# Fitting a minibinder around a loop phenylalanine

A phenylalanine sits in a loop of the anaerobic ribonucleoside-triphosphate reductase activating protein from Suicoccus acidiformans, offering its ring to a small helical binder. Every structure and binding verdict here comes from computation, and none from experiment.

The target: MIQAINEGVYTDISKEDIRAIREERLNKIIEQSTLSYRWNSIPYMETKVADYKTDNFVDGPGVRNVLYVTYCPFACEECYNESIQDYRNGFDYTDELQALIIADLGKAYIQGLSLLGGEPTLNAKTLLPLVEEVRQVYGETKDIWMWTGYLYETLNALPDTDERKQLLQAVDVVVDGQYIKEYRDEANPPVFRGSSNQRIIDVKQSVATNQVVELTEYYKP

The starting binder: EDELEDEFIKFLLDILRKGTHKHVPDKKLEKLARKLFKELMGEDDENIDWDELVDEFRKIFPGFTRAQARQVLKSLRPAFKEMYEEKKQ

Computed backbone of the complex, before any changes:
């Protein structure tokens, strides 16, 4: 099922047919989902998804598709996504949703995938297979950006067997650090960051040099 | 030509509308989409005034830097080429 969808949908179907199929698939996924009351007490339940949006140009460079996961342990004051902080909100992450995400990335104008929402690293068991399939299907032609409230150094200090570290090392760019409202100037908001304390980090270069390498081109006006 | 323009305007509106966190009136988005279509109907990348398109984009989305706006607008050009190629057949 997933394989047939990936092999056929994004290469041979007209643009309008793909959009109609995508919207119907997403609506069906949402209708079939149920809320989970306790994220940590459901060992075989899929990660809950707060939203999946295509053709986004505000959560990372270019035009991107964005997966927003639920559950955020950070109680950030004035966070736009307060409803996301409750892990009971959202719908199931399913094989059908993953197949849709992979197919949607095949559009020529989509630069890549953004992982946001609550805390993506706490959803690593779900997100790692997605990242792996993106690499298997598209190689490095589609980038992957991730936002996390943890610091790069904190995640990178975890054991190599920890899936949170594995997810960090599998993306291309991480924006790290907790949102802090006092570090956000609404008149001049920081590029691709909620607040200016956050860093835009080149993961591959940071791993290769064993130090944090920031993408300073995104800090220029 | 009018039919191609209408299809491309709808495509651009869908993308622009989906990519915002705030509601932006359709009329403002339509104006940008029509200007973008006009510029992209030009011949080569050399003839596209990216600075002017960035200026128009930022009038609607003032929180974007010039670099961010340029990157979004340039991402849309492959979509235009794909759509134009389909109509030639």

At the outset, the binder's Leu16, Phe57, Phe61, Phe64 and Val72 gather around that ring, the target's Phe57. Each variant is made from the best design so far, the incumbent, and compared with it.

## The pocket around the target's Phe57

What happens with L16M + F61V?

Result: The variant is predicted to bind far worse. Binder Leu16, in helix 1, and Phe61, in a loop, both originally rest against the target's Phe57, and now no reliable pose emerges. Trading a ring for a small valine may leave the pocket incomplete, though methionine could also be responsible.

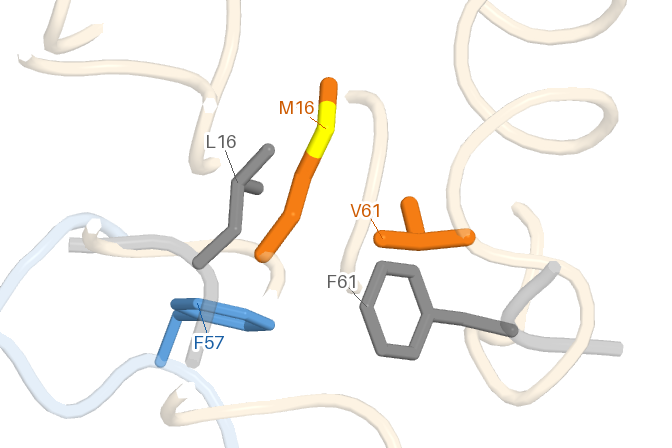
L16M + F61V beside target Phe57, with old side chains in gray, new ones in orange and target residues in blue. These views use one predicted model apiece and draw its polar contacts as dashes; the discussion ignores those that don't recur across predictions.

How does E7V + L16M fare?

Result: It is far inferior by the score, with no dependable pose. Binder Glu7, in helix 1, has no lasting target contact to lose. Suspicion falls on flexible methionine as a stand-in for Leu16 against target Phe57, but valine might also weaken the helix.

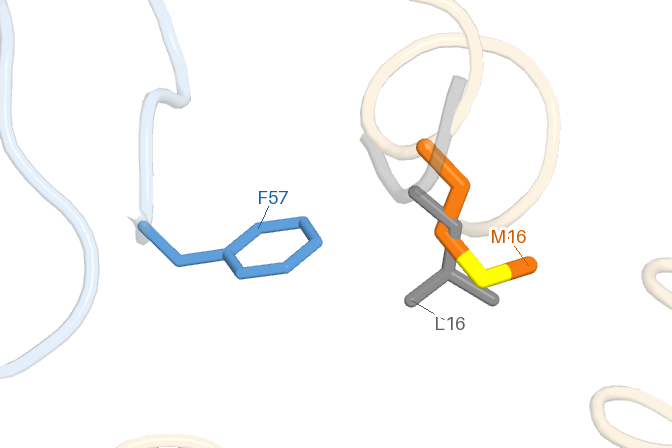
L16M near target Phe57, overlaid on the earlier pose.

What about F11M + K18V + F57I?

Result: Predicted binding is much worse, and the model cannot place the binder with confidence. In the incumbent, Phe11 meets target Tyr109, Lys18 grazes target Thr54 and Asp55, and Phe57 of helix 3 meets its namesake. Removing both aromatic rings plausibly costs packing, though the replacements cannot be judged separately.

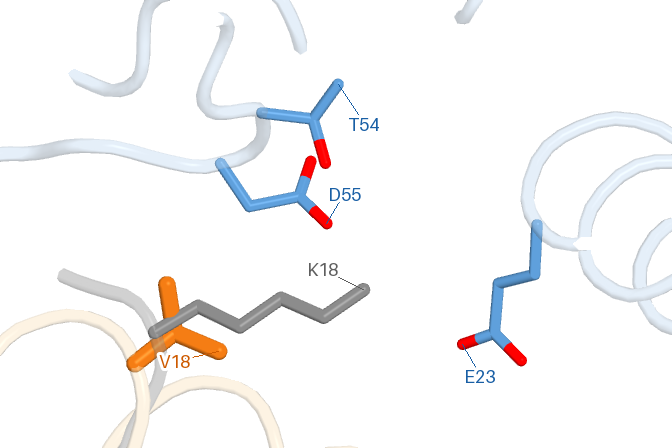
K18V near target Glu23, Thr54 and Asp55, overlaid on the earlier pose.

Where does E7D + F61L + A79I land?

Result: This variant is far inferior by the score and has no trustworthy pose. Position 7 starts without a steady contact, but Phe61 lines the pocket and Ala79, in helix 4, lies against target Tyr109. Leucine may cover less than the ring does, and isoleucine may crowd the tyrosine.

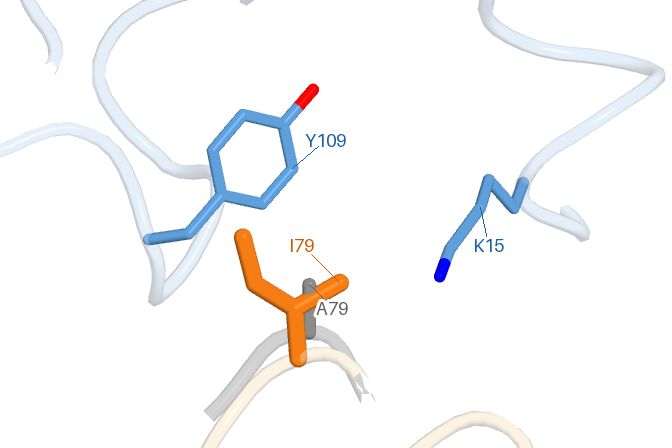
A79I near target Lys15 and Tyr109, overlaid on the earlier pose.

## Where helices 1 and 4 meet the target

What comes of Q68W + Q71F, both in helix 4?

Result: The score is about level, so the starting design stays. Binder position 68 keeps target Val191 and exchanges Phe192 for Pro221. Position 71 gives up target Pro61 and a hydrogen bond to Gln111, reaching Tyr218 instead. The pose shifts, and the binder's Phe57 and Phe64 leave the target's Phe57. Gains and losses may cancel.

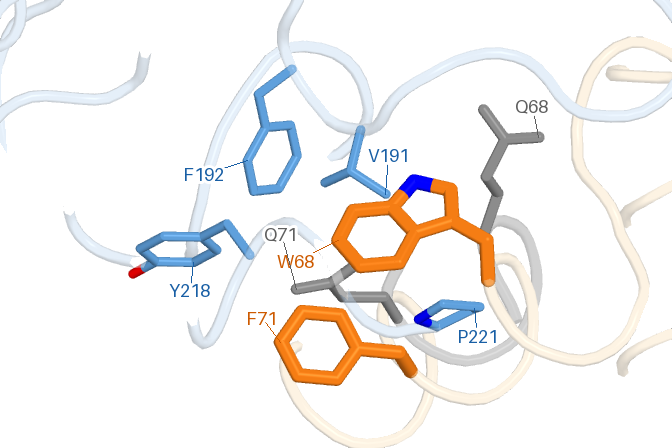
Q68W + Q71F with target Val191, Phe192, Tyr218 and Pro221, the old binder overlaid on the new pose.

What does D2S + I15M do in helix 1?

Result: It is predicted to bind better and becomes the incumbent. Position 2 has no steady target contact either way. Where Ile15 touches target Asp55 and Tyr109, Met15 reaches Asp55, Phe57 and Val63, suggesting that a flexible, unbranched chain suits this nonpolar patch. Binder Phe11 also gains Asp55, and Glu82 hydrogen-bonds to the backbone of target Ala108.

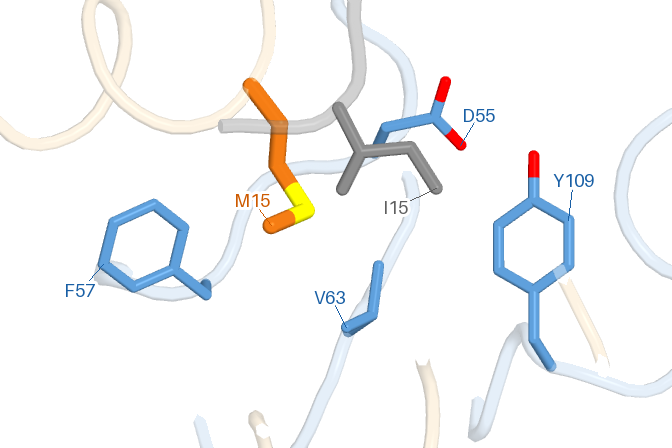
I15M among target Asp55, Phe57, Val63 and Tyr109.

How does K18P + Q71R compare?

Result: It is far inferior by the score, without a credible pose. In the incumbent, Lys18 hydrogen-bonds to the backbone of target Thr54, while Gln71 touches Gly62 and bonds to Gln111. Proline cannot donate a hydrogen bond and may distort helix 1, and arginine adds bulk and charge.

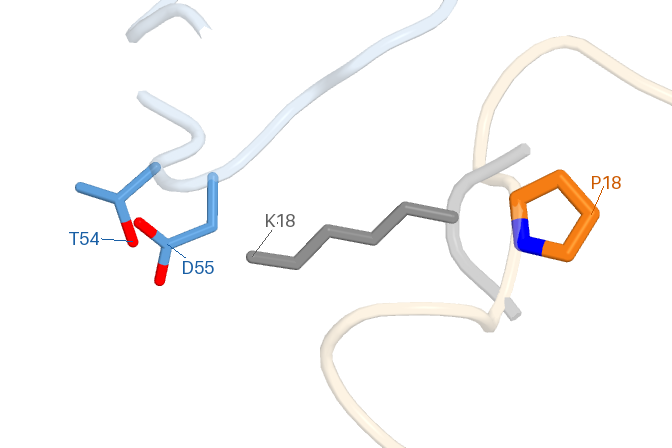
K18P near target Thr54 and Asp55, overlaid on the earlier pose.

What follows from L16F + Q71E?

Result: The pair is predicted to bind worse. Binder Phe16 still meets target Phe57, as leucine does. Glu71, however, only brushes target Pro61, Gly62 and Tyr218, and the bond to Gln111 is gone. An unpartnered charge may be costly here, although the new ring could contribute.

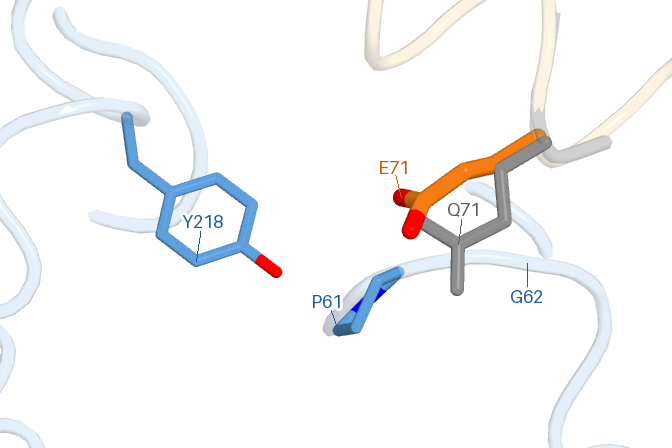
Q71E near target Pro61, Gly62 and Tyr218, the old binder overlaid on the new pose.

## The target's Asp55 to Val58 stretch

What is the effect of F11S + G19Y + A79M?

Result: The variant is inferior by the score. Binder Ser11 lacks the ring's contacts with target Asp55 and Tyr109. Tyr19 lies against target Asn56, Phe57 and Val58, where glycine hardly reaches, and Met79 adds Asp55 to its Tyr109 contact. Meanwhile, binder Lys18 loses its backbone bond and Phe64 leaves target Phe57. The new contacts apparently fail to repay those losses.

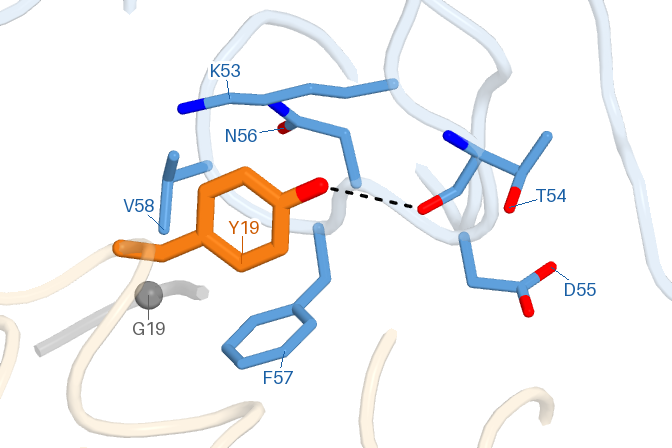
G19Y along target residues Lys53 to Val58.

How about F11W + G19D + Q68M?

Result: Predicted binding is essentially unchanged, and the incumbent stays. Binder Trp11 keeps the old ring's contacts and adds a hydrogen bond to target Asp55. Asp19 bonds to target Asn56 and the Phe57 backbone, while Met68 adds Val191 to Phe192 and Tyr218. Binder Gln71 loses Gly62 and Gln111, perhaps offsetting the gains.

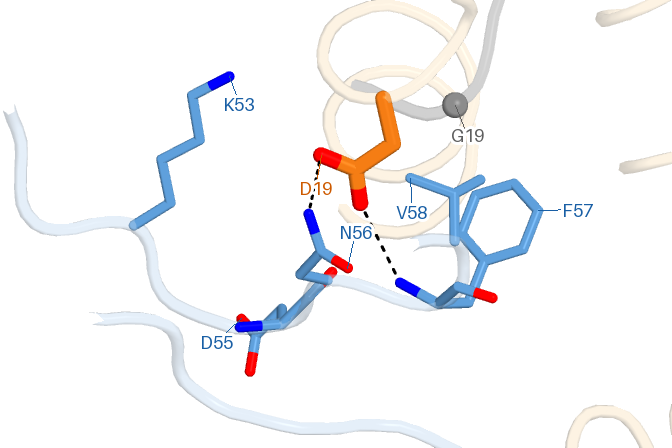
G19D beside target Lys53, Asp55, Asn56, Phe57 and Val58.

## Around the target's Phe192 and Tyr218

What does F61R + Q68D bring?

Result: Binding is predicted to be far worse. Binder position 61 leaves target Phe57 for Val58 and Phe192, and position 68 keeps Phe192 but loses Tyr218. The pose moves, pulling binder Phe64 off target Phe57 too, while Lys18 forms a salt bridge with target Asp55. Both new charges face nonpolar surface, a likely penalty.

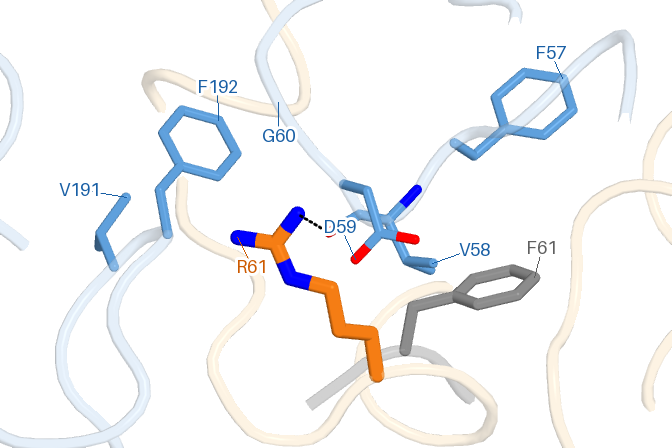
F61R near target Phe57 to Gly60, Val191 and Phe192, the old binder overlaid on the new pose.

What happens under Q68I + A79M?

Result: By the score, it is inferior. Binder Ile68 adds target Val191 to glutamine's contacts, and Met79 stays on Tyr109. Yet helix 1 loosens: Met15 leaves target Asp55, Leu16 leaves Phe57 and Lys18 loses its bond to Thr54. Every enlargement of Ala79 so far accompanies a decline, hinting at limited room.

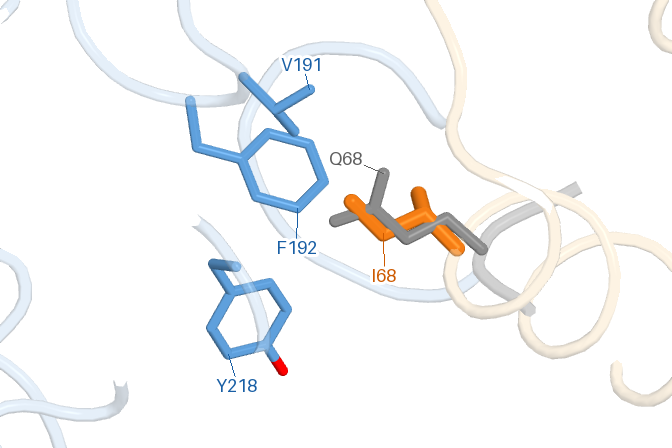
Q68I against target Val191, Phe192 and Tyr218.

Where does L16W + Q68M stand?

Result: It roughly ties with the incumbent and is not kept. Binder Trp16 holds leucine's contact with target Phe57, so a large ring can evidently fit. Met68 keeps target Phe192 and swaps Tyr218 for Val191. Binder Gln71 again loses its bond to Gln111, which therefore seems dispensable in some settings.

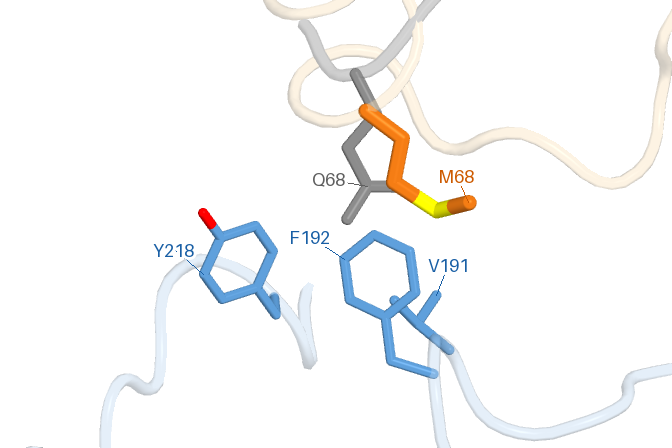
Q68M with target Val191, Phe192 and Tyr218.

## Helix 4 and the rim of the site

What do L76M + P78L do together?

Result: They are predicted to bind better, giving a new incumbent. Binder position 76 has no steady target contact before or after, and Leu78 touches target Tyr109 as proline does. Binder Ser75 gains target Val63, while Gln68 loses Phe192. These shifts explain little, but removing a proline may steady helix 4.

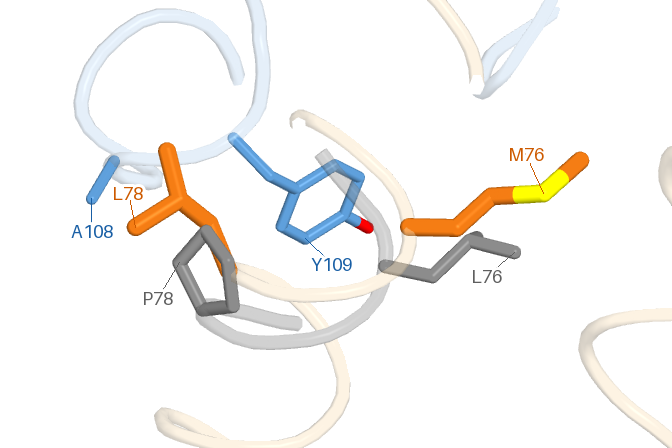
P78L + L76M near target Ala108 and Tyr109.

How does G19E + Q71Y turn out?

Result: The score marks it as inferior. Binder Tyr71 retains target Gly62 and the Gln111 bond, and adds Pro61. Glu19 goes beyond glycine's glancing contact, pressing on target Phe57 and Val58 and bonding to Asn56, but it also approaches Asp59. Repulsion there may matter, with the shorter aspartate tried earlier perhaps staying clear.

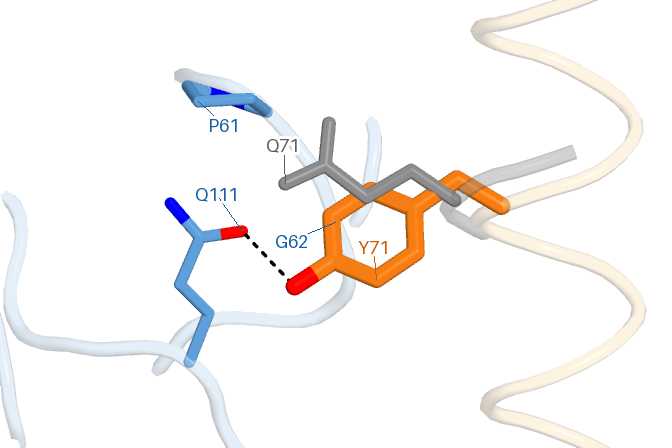
Q71Y beside target Pro61, Gly62 and Gln111.

What about H21Q + Q68L?

Result: This variant is superior by the score and takes over as incumbent. In a binder loop, position 21 loses histidine's hydrogen bond to target Arg184. Leu68 keeps target Tyr218 and regains Phe192. Leucine plausibly suits these rings, though shape or context must matter, since the isoleucine and methionine variants bring no gain.

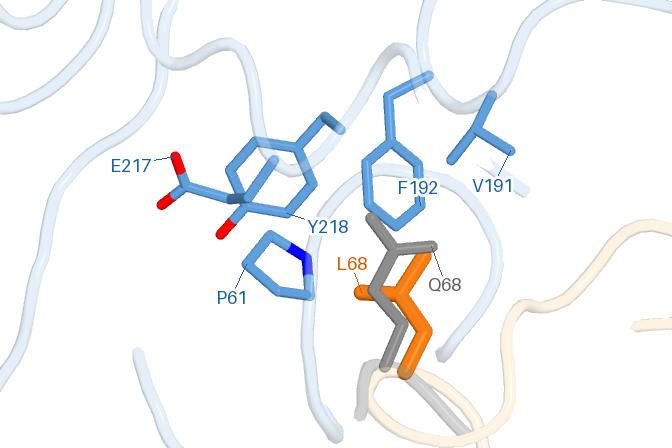
Q68L among target Pro61, Val191, Phe192, Glu217 and Tyr218.

What changes with E39Q + T65S + Y84K?

Result: Predicted binding is better, and all three are carried forward. Binder positions 39, in helix 2, and 84, in helix 4, have no steady target contact in either form. Loop residue Ser65 touches target Pro221 just as threonine does. The contacts do not account for the gain.

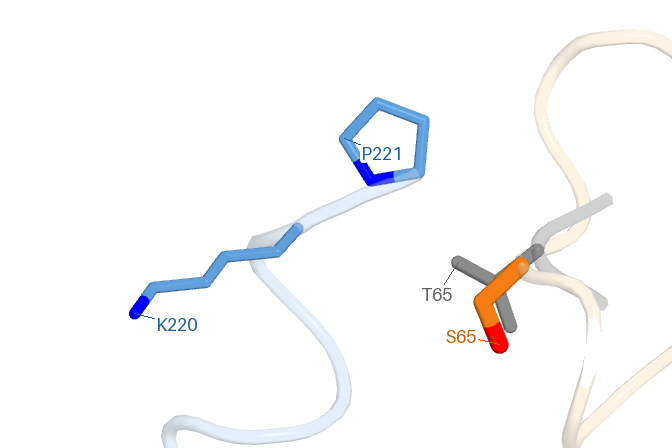
T65S near target Lys220 and Pro221.

How does M15F + P62A + S75L perform?

Result: It is predicted to bind far worse. Binder Phe15 keeps methionine's partners, and position 62 still only skims target Pro221. Leu75 extends from target Val63 to Gly62 and Tyr109. However, binder Phe11 loses Asp55 and Tyr109, and Leu16 loses Phe57. Two larger side chains sharing Val63 may prise helix 1 away.

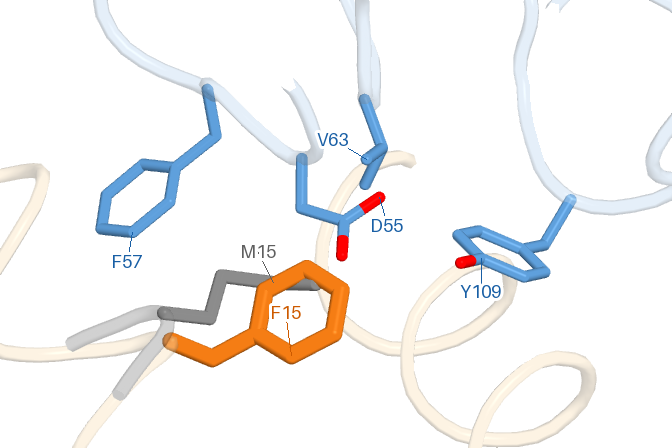
M15F among target Asp55, Phe57, Val63 and Tyr109.

## The assembled interface

The best design carries D2S + I15M + H21Q + E39Q + T65S + Q68L + L76M + P78L + Y84K. It is far superior to the start by the score, with a confidently modelled interface.

Its sequence: ESELEDEFIKFLLDMLRKGTQKHVPDKKLEKLARKLFKQLMGEDDENIDWDELVDEFRKIFPGFSRALARQVLKSMRLAFKEMKEEKKQ

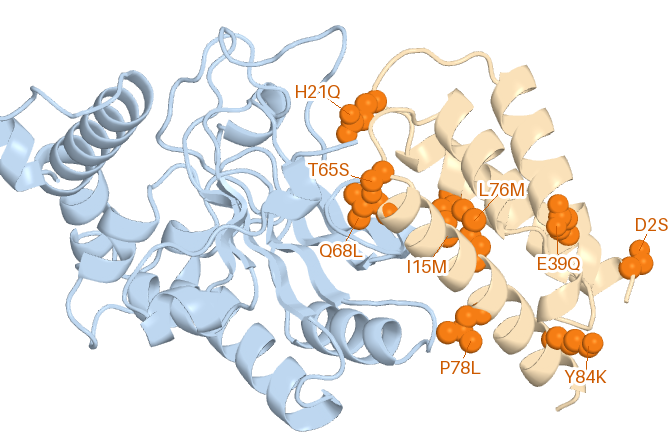
The final complex, with the target pale blue, the binder pale orange and side chains that differ from the start as orange spheres.

The predictions favor a nonpolar pocket for the target's Phe57, built from binder Met15, Leu16, Phe57, Phe61, Phe64 and Val72. To one side, they favor an aromatic residue at binder position 11, with Leu78 and a small Ala79, against target Tyr109. To the other, they favor Leu68 against target Pro61, Phe192 and Tyr218. Binder Lys18, Gln71 and Glu82 supply hydrogen bonds to the target's Thr54 backbone, Gln111 and Ala108 backbone.

The variants predicted to bind worse argue against losing the rings at binder positions 11, 57 and 61, placing charges at 61, 68 or 71, and putting methionine at 16, proline at 18 or glutamate at 19. Enlarging 79, or 15 and 75 together, also looks unfavorable. Because replacements are always tried in groups, each of these preferences remains an inference.